The chemical problem at this site was to accommodate closely spaced charges of both signs while also covering nonpolar side chains and pairing with an exposed stretch of backbone. The target was a type II toxin-antitoxin system HicA family toxin from an unclassified Coleofasciculus, possibly a single domain of the protein, and the binder was a nanobody. Nothing was measured in the laboratory: all structures and outcomes were computational predictions.

Target sequence: MKVREVIKLIEEDGWYLARTRGSHRQFKHPTKSGLVTIAGKPSDDASTWHLKQHNDASSTQGTQGRRRRRVMRYAIVIEKLESNYSAYVPDLPGCVATGATLEEMEQQIKEAIAFHWDGLREEGLPIPEPTTLCEYVETC

Starting nanobody, numbered sequentially rather than by an antibody convention: DVQLQESGGGLVQAGGSLRLSCAASGSIFSLNYIGWWRQAPGKEREFVARILDGEDILLADSVKGRFTISIDSAENTLALQMNRLKPEDTAVYYCFAVLGDGYWGQGTQVTVSS

This is the structural model for those sequences.
């Protein structure tokens, strides 16, 4: 699904574009908690099933407000799509990025995480702790 | 800051037409996103139409084929041409734009009578 179609999908569900930073777009909903941050060109391909789940999610709040000390590391999931890469952040629902190469993708998702984090702070929303781990398992 | 002012709302019979305008402070072409949302009494605000990055037009499925969105560069305004209006189009229509932050107009009432 193209990024422009993802934007259409969430706009039709009531999400409106609240902020931009370069090519990064951040959406709010009048009645749903959380944010959607999309970093990518409208013509890029994006994976959308995690956005569908975020769209249905209600607020459950975690009030920590705090970050862990030294290393704030979020796991990311990168998918190779037909024309580009797409990535999302399991512990930051609604945060997605696209990129033409893995290097560009990693830069894009890093900037998207920072922008998403800034948006959560501005809205007074809790910043989720990075609790997800991703592992590779060998098969024979 | 971007200031937005809607005009052109009013009462019209079903099947009729209205043209909404939204005047923007500063150049309308500097806006990353500009469009229209609407809110009927007792309902949530809903997307109508927008122009993304000055050229990518999207209309909601409920208005596609009936509404047209455009920019009048000479007047520095956003327009929404609404044709074949239905009673379900009755709402307050808001102009909305993004330039770093998002900005809403005050809204203009559109009422479509049966």
């Amino acid at each position: 699904m193209k990024v422009r179609e993802v934007i259409k999908l969430i706009e039709e569900d009531g999400w409106y574009l609240a902020r931009t930073r370069g090519s990064h777009r951040q959406f709010k909903h009048p009645t749903k908690s959380g944010l959607v941050t999309i970093a990518g060109k409208p013509s890029d391909d994006a994976s959308t099933w995690h956005l569908k789940q975020h769209n249905d999610a209600s607020s459950t709040q975690g009030t920590q407000g705090r970050r862990r000390r030294r290393v704030m590391r979020y796991a990311i999931v990168i998918e190779k799509l037909e024309s580009n890469y797409s990535a999302y952040v399991p512990d930051l629902p609604g945060c997605v990025a696209t990129g033409a190469t893995l290097e560009e993708m990693e830069q894009q998702i890093k900037e998207a995480i920072a922008f998403h984090w800034d948006g959560l702070r501005e809205e007074g929303l809790p910043i989720p702790e990075p609790t997800t781990l991703c592992e590779y398992v060998e098969t024979c | 800051d971007v200031q937005l002012q809607e005009s052109g709302g009013g009462l019209v019979q079903a099947g009729g037409s209205l043209r909404l305008s939204c005047a923007a402070s500063g150049s309308i072409f500097s806006l990353n996103y500009i469009g229209w949302w609407r809110q009927a009494p007792g309902k949530e605000r809903e997307f109508v139409a927008r122009i993304l990055d000055g050229e990518d037009i999207l209309l909601a499925d409920s208005v596609k084929g009936r509404f047209t969105i455009s920019i009048d560069s000479a007047e520095n305004t956003l327009a929404l041409q609404m044709n074949r209006l239905k009673p379900e189009d009755t709402a307050v229509y808001y102009c909305f734009a993004v330039l770093g932050d998002g900005y809403w107009g005050q809204g203009t009432q559109v009422t479509v009578s049966s």

In the starting model, the binder's CDR3 formed backbone hydrogen bonds with target A18 and T20, while binder F96, V98 and W104 covered the strand around target Y16 and L17. In CDR2, binder R50, D53 and D56 formed salt bridges with target E11, R25 and R4, respectively. Each trial was made from the best design so far, the working design, and compared with it.

Trial 1 tested L52Q in CDR2, which underperformed in silico. The leucine had rested against target R25, but glutamine found no steady partner. The salt bridges from binder D53 and D56 disappeared, as did a hydrogen bond from binder N32 to target T20. Arginine has a hydrocarbon stem beneath its charged tip, and a polar amide was probably a poorer companion for it.

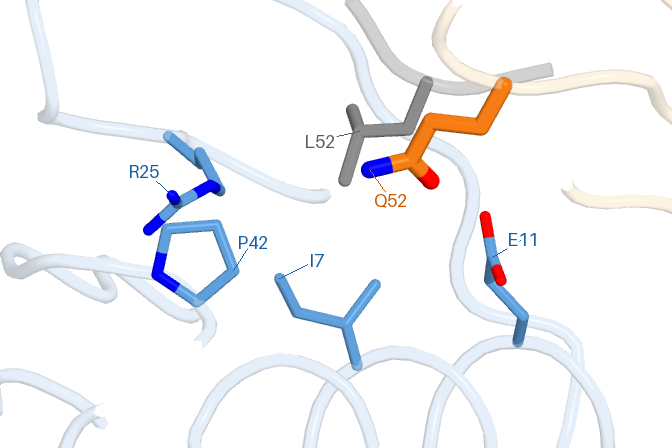
L52Q beside target I7, E11, R25 and P42, with the old side chain in gray, the new one in orange and target residues in blue. Each close-up shows one of several predicted models, with close polar atoms joined by dashes; the discussion ignores those that don't recur across predictions.

In trial 2, G100W in CDR3 was predicted to be damaging. Like glycine, tryptophan paired backbone to backbone with target T20. Its other hydrogen bond went to target R21 instead of T20, and it also lay against R21, while binder L99 gained a backbone hydrogen bond to T20. These contacts did not explain the decline, although fitting so large a ring may have carried a cost.

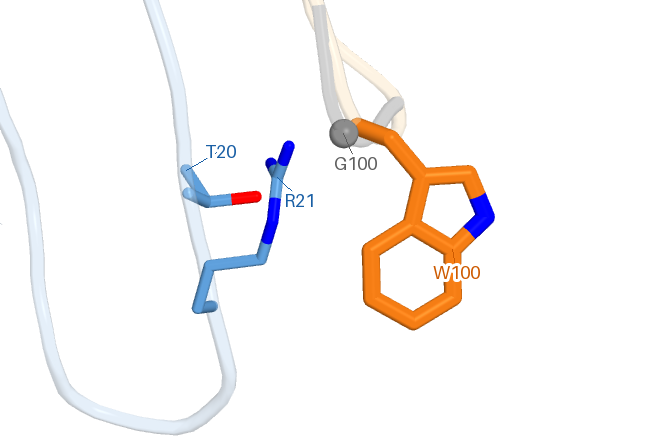
G100W with target T20 and R21.

Trial 3 introduced L52T and underperformed the starting design in silico. The short, polar threonine made no lasting contact where leucine had met target R25, and the neighboring salt bridge from binder D53 was lost. Binder L58 gained contact with target E11, but binder Y33 lost its hydrogen bond to that residue and binder W37 left target W15. Threonine may have lacked the reach to support this part of the loop.

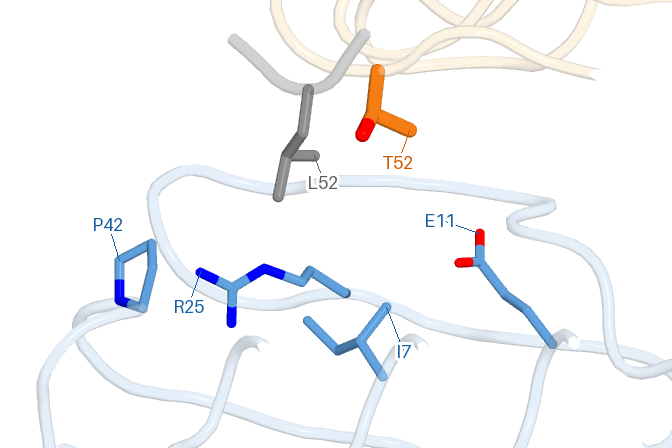
L52T with target I7, E11, R25 and P42.

Trial 4 combined D56Y in CDR2 with G100N in CDR3, and the pair was predicted to be advantageous. Position 56 exchanged a salt bridge with target R4 for packing against both R4 and P42, surfaces that suit an aromatic ring. Asparagine simply kept glycine's backbone hydrogen bonds to target T20. Elsewhere, binder L52 reached target P42 and binder L58 met target E11, while binder N32 lost its bond to T20 and binder W37 drew away from target G14 and W15. The trial could not apportion credit between the substitutions, and both entered the working design.

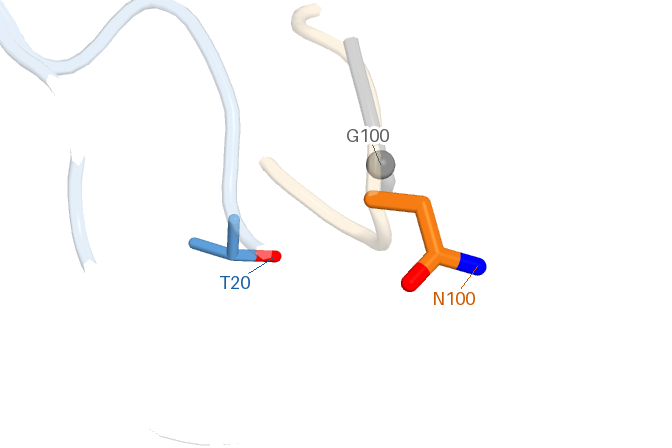
G100N with target T20.

Y56H, in trial 5, underperformed in silico. Histidine still lay against target R4 but no longer covered P42. Added contacts from binder N32 to target T20 and from binder F96 to target Y16 did not compensate. The smaller ring seemed to offer neither the span of tyrosine nor the charge pairing of aspartate, and Y56 stayed.

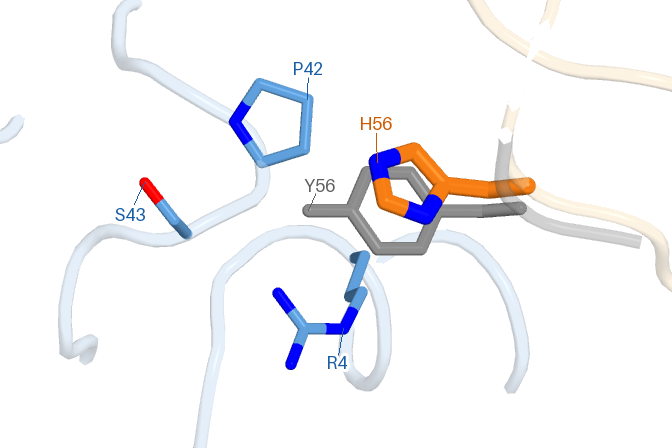
Y56H with target R4, P42 and S43.

Trial 6 made the substitution L52V, which was predicted to be severely damaging. Leucine had bridged target R25 and P42; with valine, the binder could not be placed reliably, so there were no new contacts to interpret. Since valine is also nonpolar, the result suggested that leucine's length and shape mattered as well as its hydrophobicity.

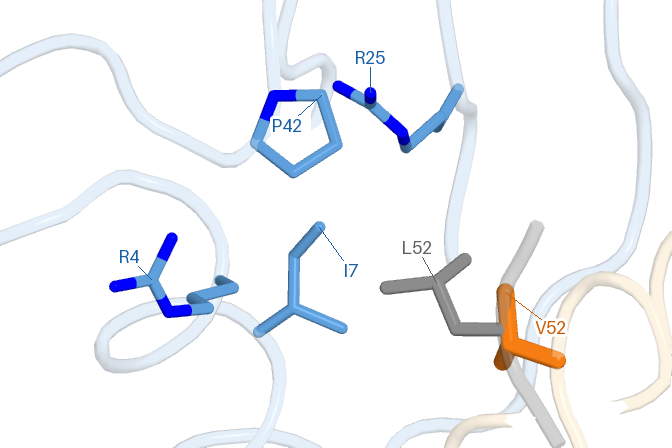
L52V with target R4, I7, R25 and P42.

In trial 7, N32D in CDR1 outperformed the working design in silico. The asparagine had by then no steady contact, whereas aspartate lay against target T20 and hydrogen-bonded to it. A carboxylate is a good acceptor for a threonine hydroxyl, which may have helped. The gain came despite weakened contact between binder L52 and target P42 and between binder L58 and target E11. D32 was carried forward.

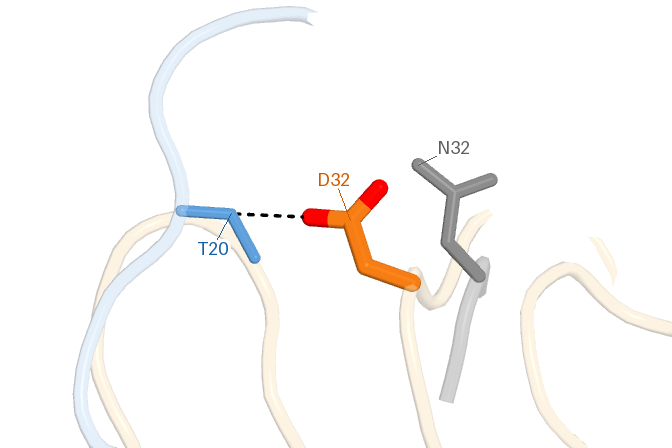
N32D with target T20.

Trial 8 paired L52E with N100R and underperformed by a wide margin in silico. Leucine had only grazed target I7, R25 and P42 in the working model. Glutamate formed a salt bridge with R25, but binder D53 lost its own, and binder Y56 came away from target R4. At position 100, arginine retained the backbone pairing with target T20 but dropped the additional hydrogen bond, while binder D61 gained a backbone bond to target E12. The adjacent acids may have competed for R25, though neither substitution could be blamed alone.

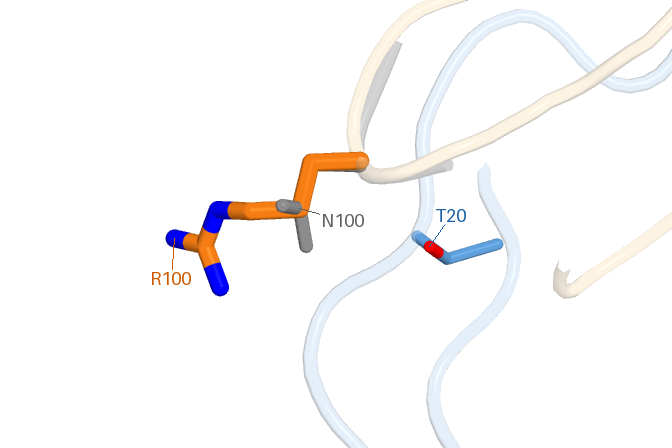
N100R with target T20.

Y56D and N100K together, in trial 9, were predicted to be tolerated, with essentially no change. Aspartate gave up tyrosine's packing on target R4 and P42 and restored the salt bridge to R4. Lysine preserved asparagine's backbone bonds to target T20. Position 56 therefore appeared to have alternative ways of engaging R4, unless the two substitutions had offsetting effects. The working design kept Y56 and N100.

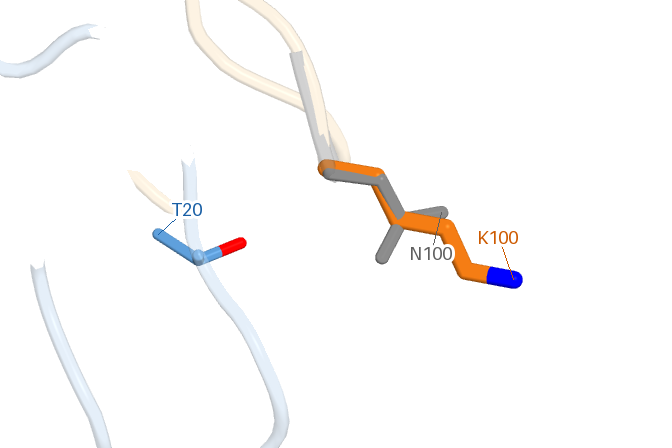
N100K with target T20.

Trial 10 tested R50H in CDR2, and it outperformed the working design in silico. Arginine had lain against target E11 and formed a salt bridge with it; histidine made a hydrogen bond instead. Binder Y33 and W37 gained packing on E11, and binder L52 regained target P42. The more compact side chain plausibly let its neighbors close in while still giving the glutamate a polar partner. H50 joined the working design.

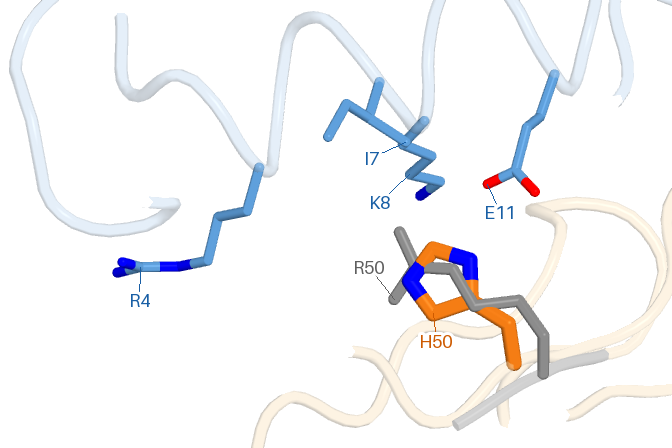
R50H with target R4, I7, K8 and E11.

L99R in CDR3, the substitution in trial 11, was predicted to be neutral. Both leucine and arginine only brushed target T20, and the loss of contact between binder L52 and target R25 had no evident cost. Position 99 seemed too peripheral for the added charge to matter, and leucine was retained.

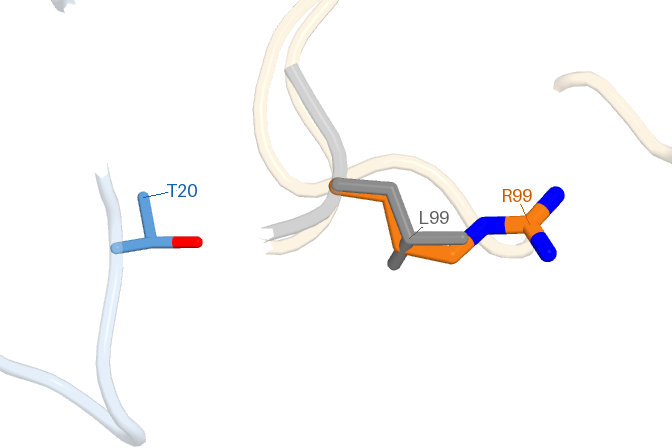
L99R with target T20.

Trial 12 applied the reversion N100G, which was predicted to be tolerated without gain. Glycine made the same backbone bonds to target T20 as asparagine, although binder L52 again slipped from target R25. This suggested that position 100 worked through its main chain, and that D56Y had been the likelier contributor in trial 4, though the background had since changed. N100 remained.

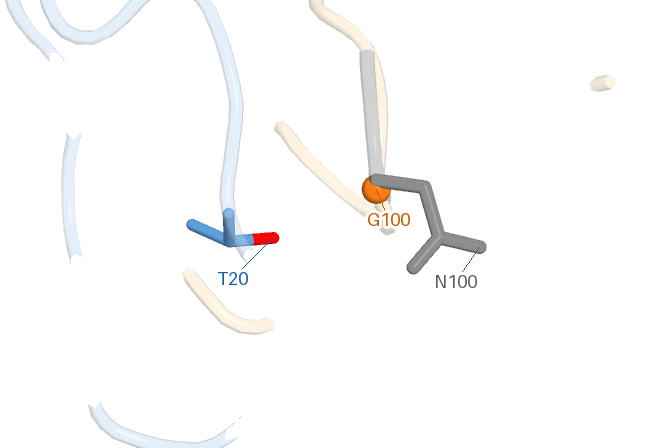
N100G with target T20.

In trial 13, L52Y was predicted to be damaging. Tyrosine kept leucine's packing on target R25 and P42 and added a hydrogen bond to R25. However, binder D53 lost its salt bridge to R25, binder L58 left target R4, and binder L59 lost a backbone hydrogen bond to target K8. The larger ring apparently made its own contacts at the expense of the rest of CDR2.

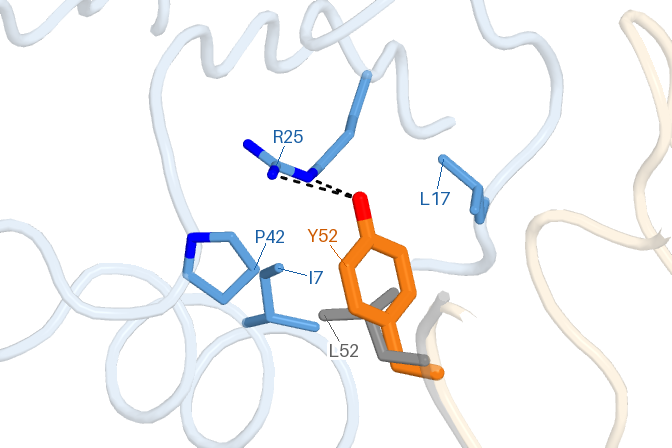
L52Y with target I7, L17, R25 and P42.

Trial 14 combined L52Y with N100G and underperformed in silico. Tyrosine again covered target R25 and P42 and bonded to R25, with the same losses at binder D53, L58 and L59. Glycine maintained the backbone bonds to target T20. Read alongside the two single substitutions, this pointed to tyrosine as the cause.

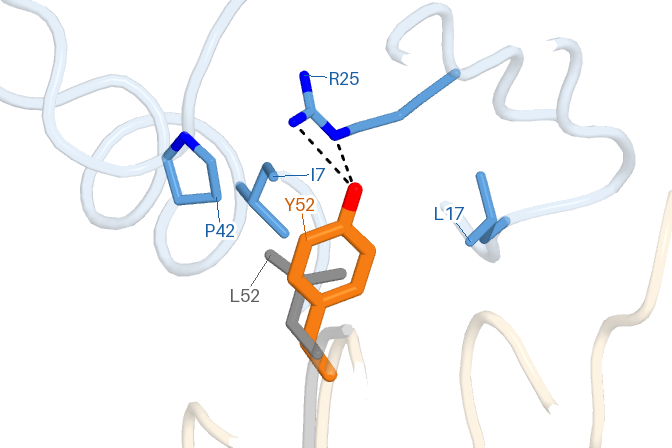
L52Y with target I7, L17, R25 and P42.

The reversion D32N, in trial 15, performed about level with the working design in silico. Asparagine now packed against target T20 and hydrogen-bonded to it just as aspartate had, while binder V98 lost its contact there. The gain in trial 7 thus probably reflected restored contact with T20 more than a need for negative charge. D32 was kept.

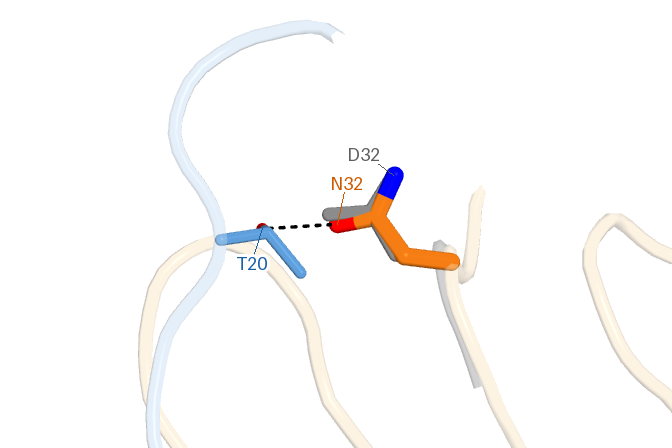
D32N with target T20.

Trial 16 introduced L52N, which was predicted to be heavily damaging. Asparagine abandoned leucine's contacts with target R25 and P42 and only skimmed target E11, and binder Y56 lost its packing on target R4. Although the two side chains branch alike, the shorter, polar amide seemed unable to hold the loop in the same place.

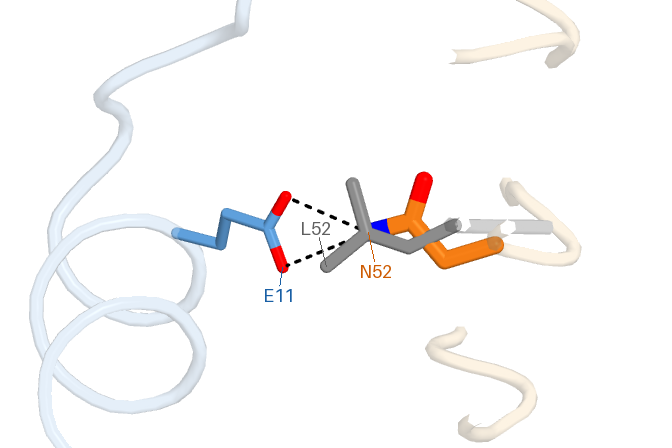
L52N with target E11, shown with the old binder laid onto the new pose.

The best design overall was the one reached in trial 10, carrying N32D, R50H, D56Y and G100N. It far outperformed the starting nanobody in silico, and its interface was predicted with confidence.

Final sequence: DVQLQESGGGLVQAGGSLRLSCAASGSIFSLDYIGWWRQAPGKEREFVAHILDGEYILLADSVKGRFTISIDSAENTLALQMNRLKPEDTAVYYCFAVLNDGYWGQGTQVTVSS

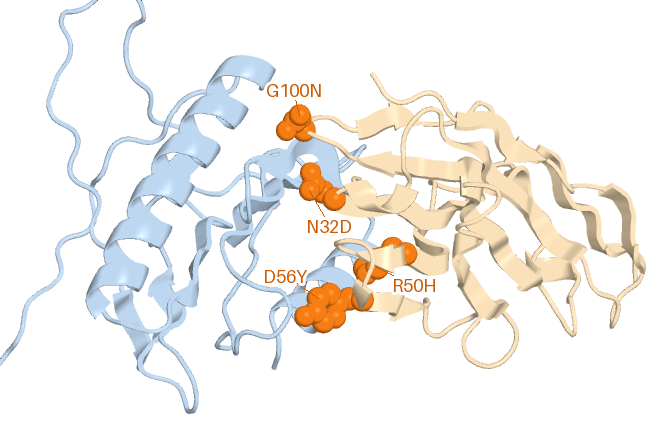
The whole final complex, with the target in pale blue, the binder in pale orange and side chains that differ from the start as orange spheres.

The predictions favored leucine at binder position 52, against target R25 and P42, with binder D53 beside it pairing with R25. Every replacement fared worse, whether smaller, polar, aromatic or, in a double substitution, acidic. At binder position 50, they favored histidine over arginine, bonding to target E11 with binder Y33, W37 and F47 packed around it. Binder position 56 suited a tyrosine spanning target R4 and P42, with aspartate a plausible alternative and histidine a poorer one.

Along the target strand, the favored designs had a small hydrogen-bonding residue, aspartate or asparagine, at binder position 32 facing target T20, and backbone pairing from binder positions 100 and 102 to target T20 and A18. Glycine or asparagine served at position 100, where tryptophan was disfavored. Binder F96, V98 and W104 supplied nonpolar cover for target Y16 and L17, but were never varied. Above all, the predictions argued against substitutions that gained a local contact while breaking the D53 salt bridge or pulling CDR2 away from target R4.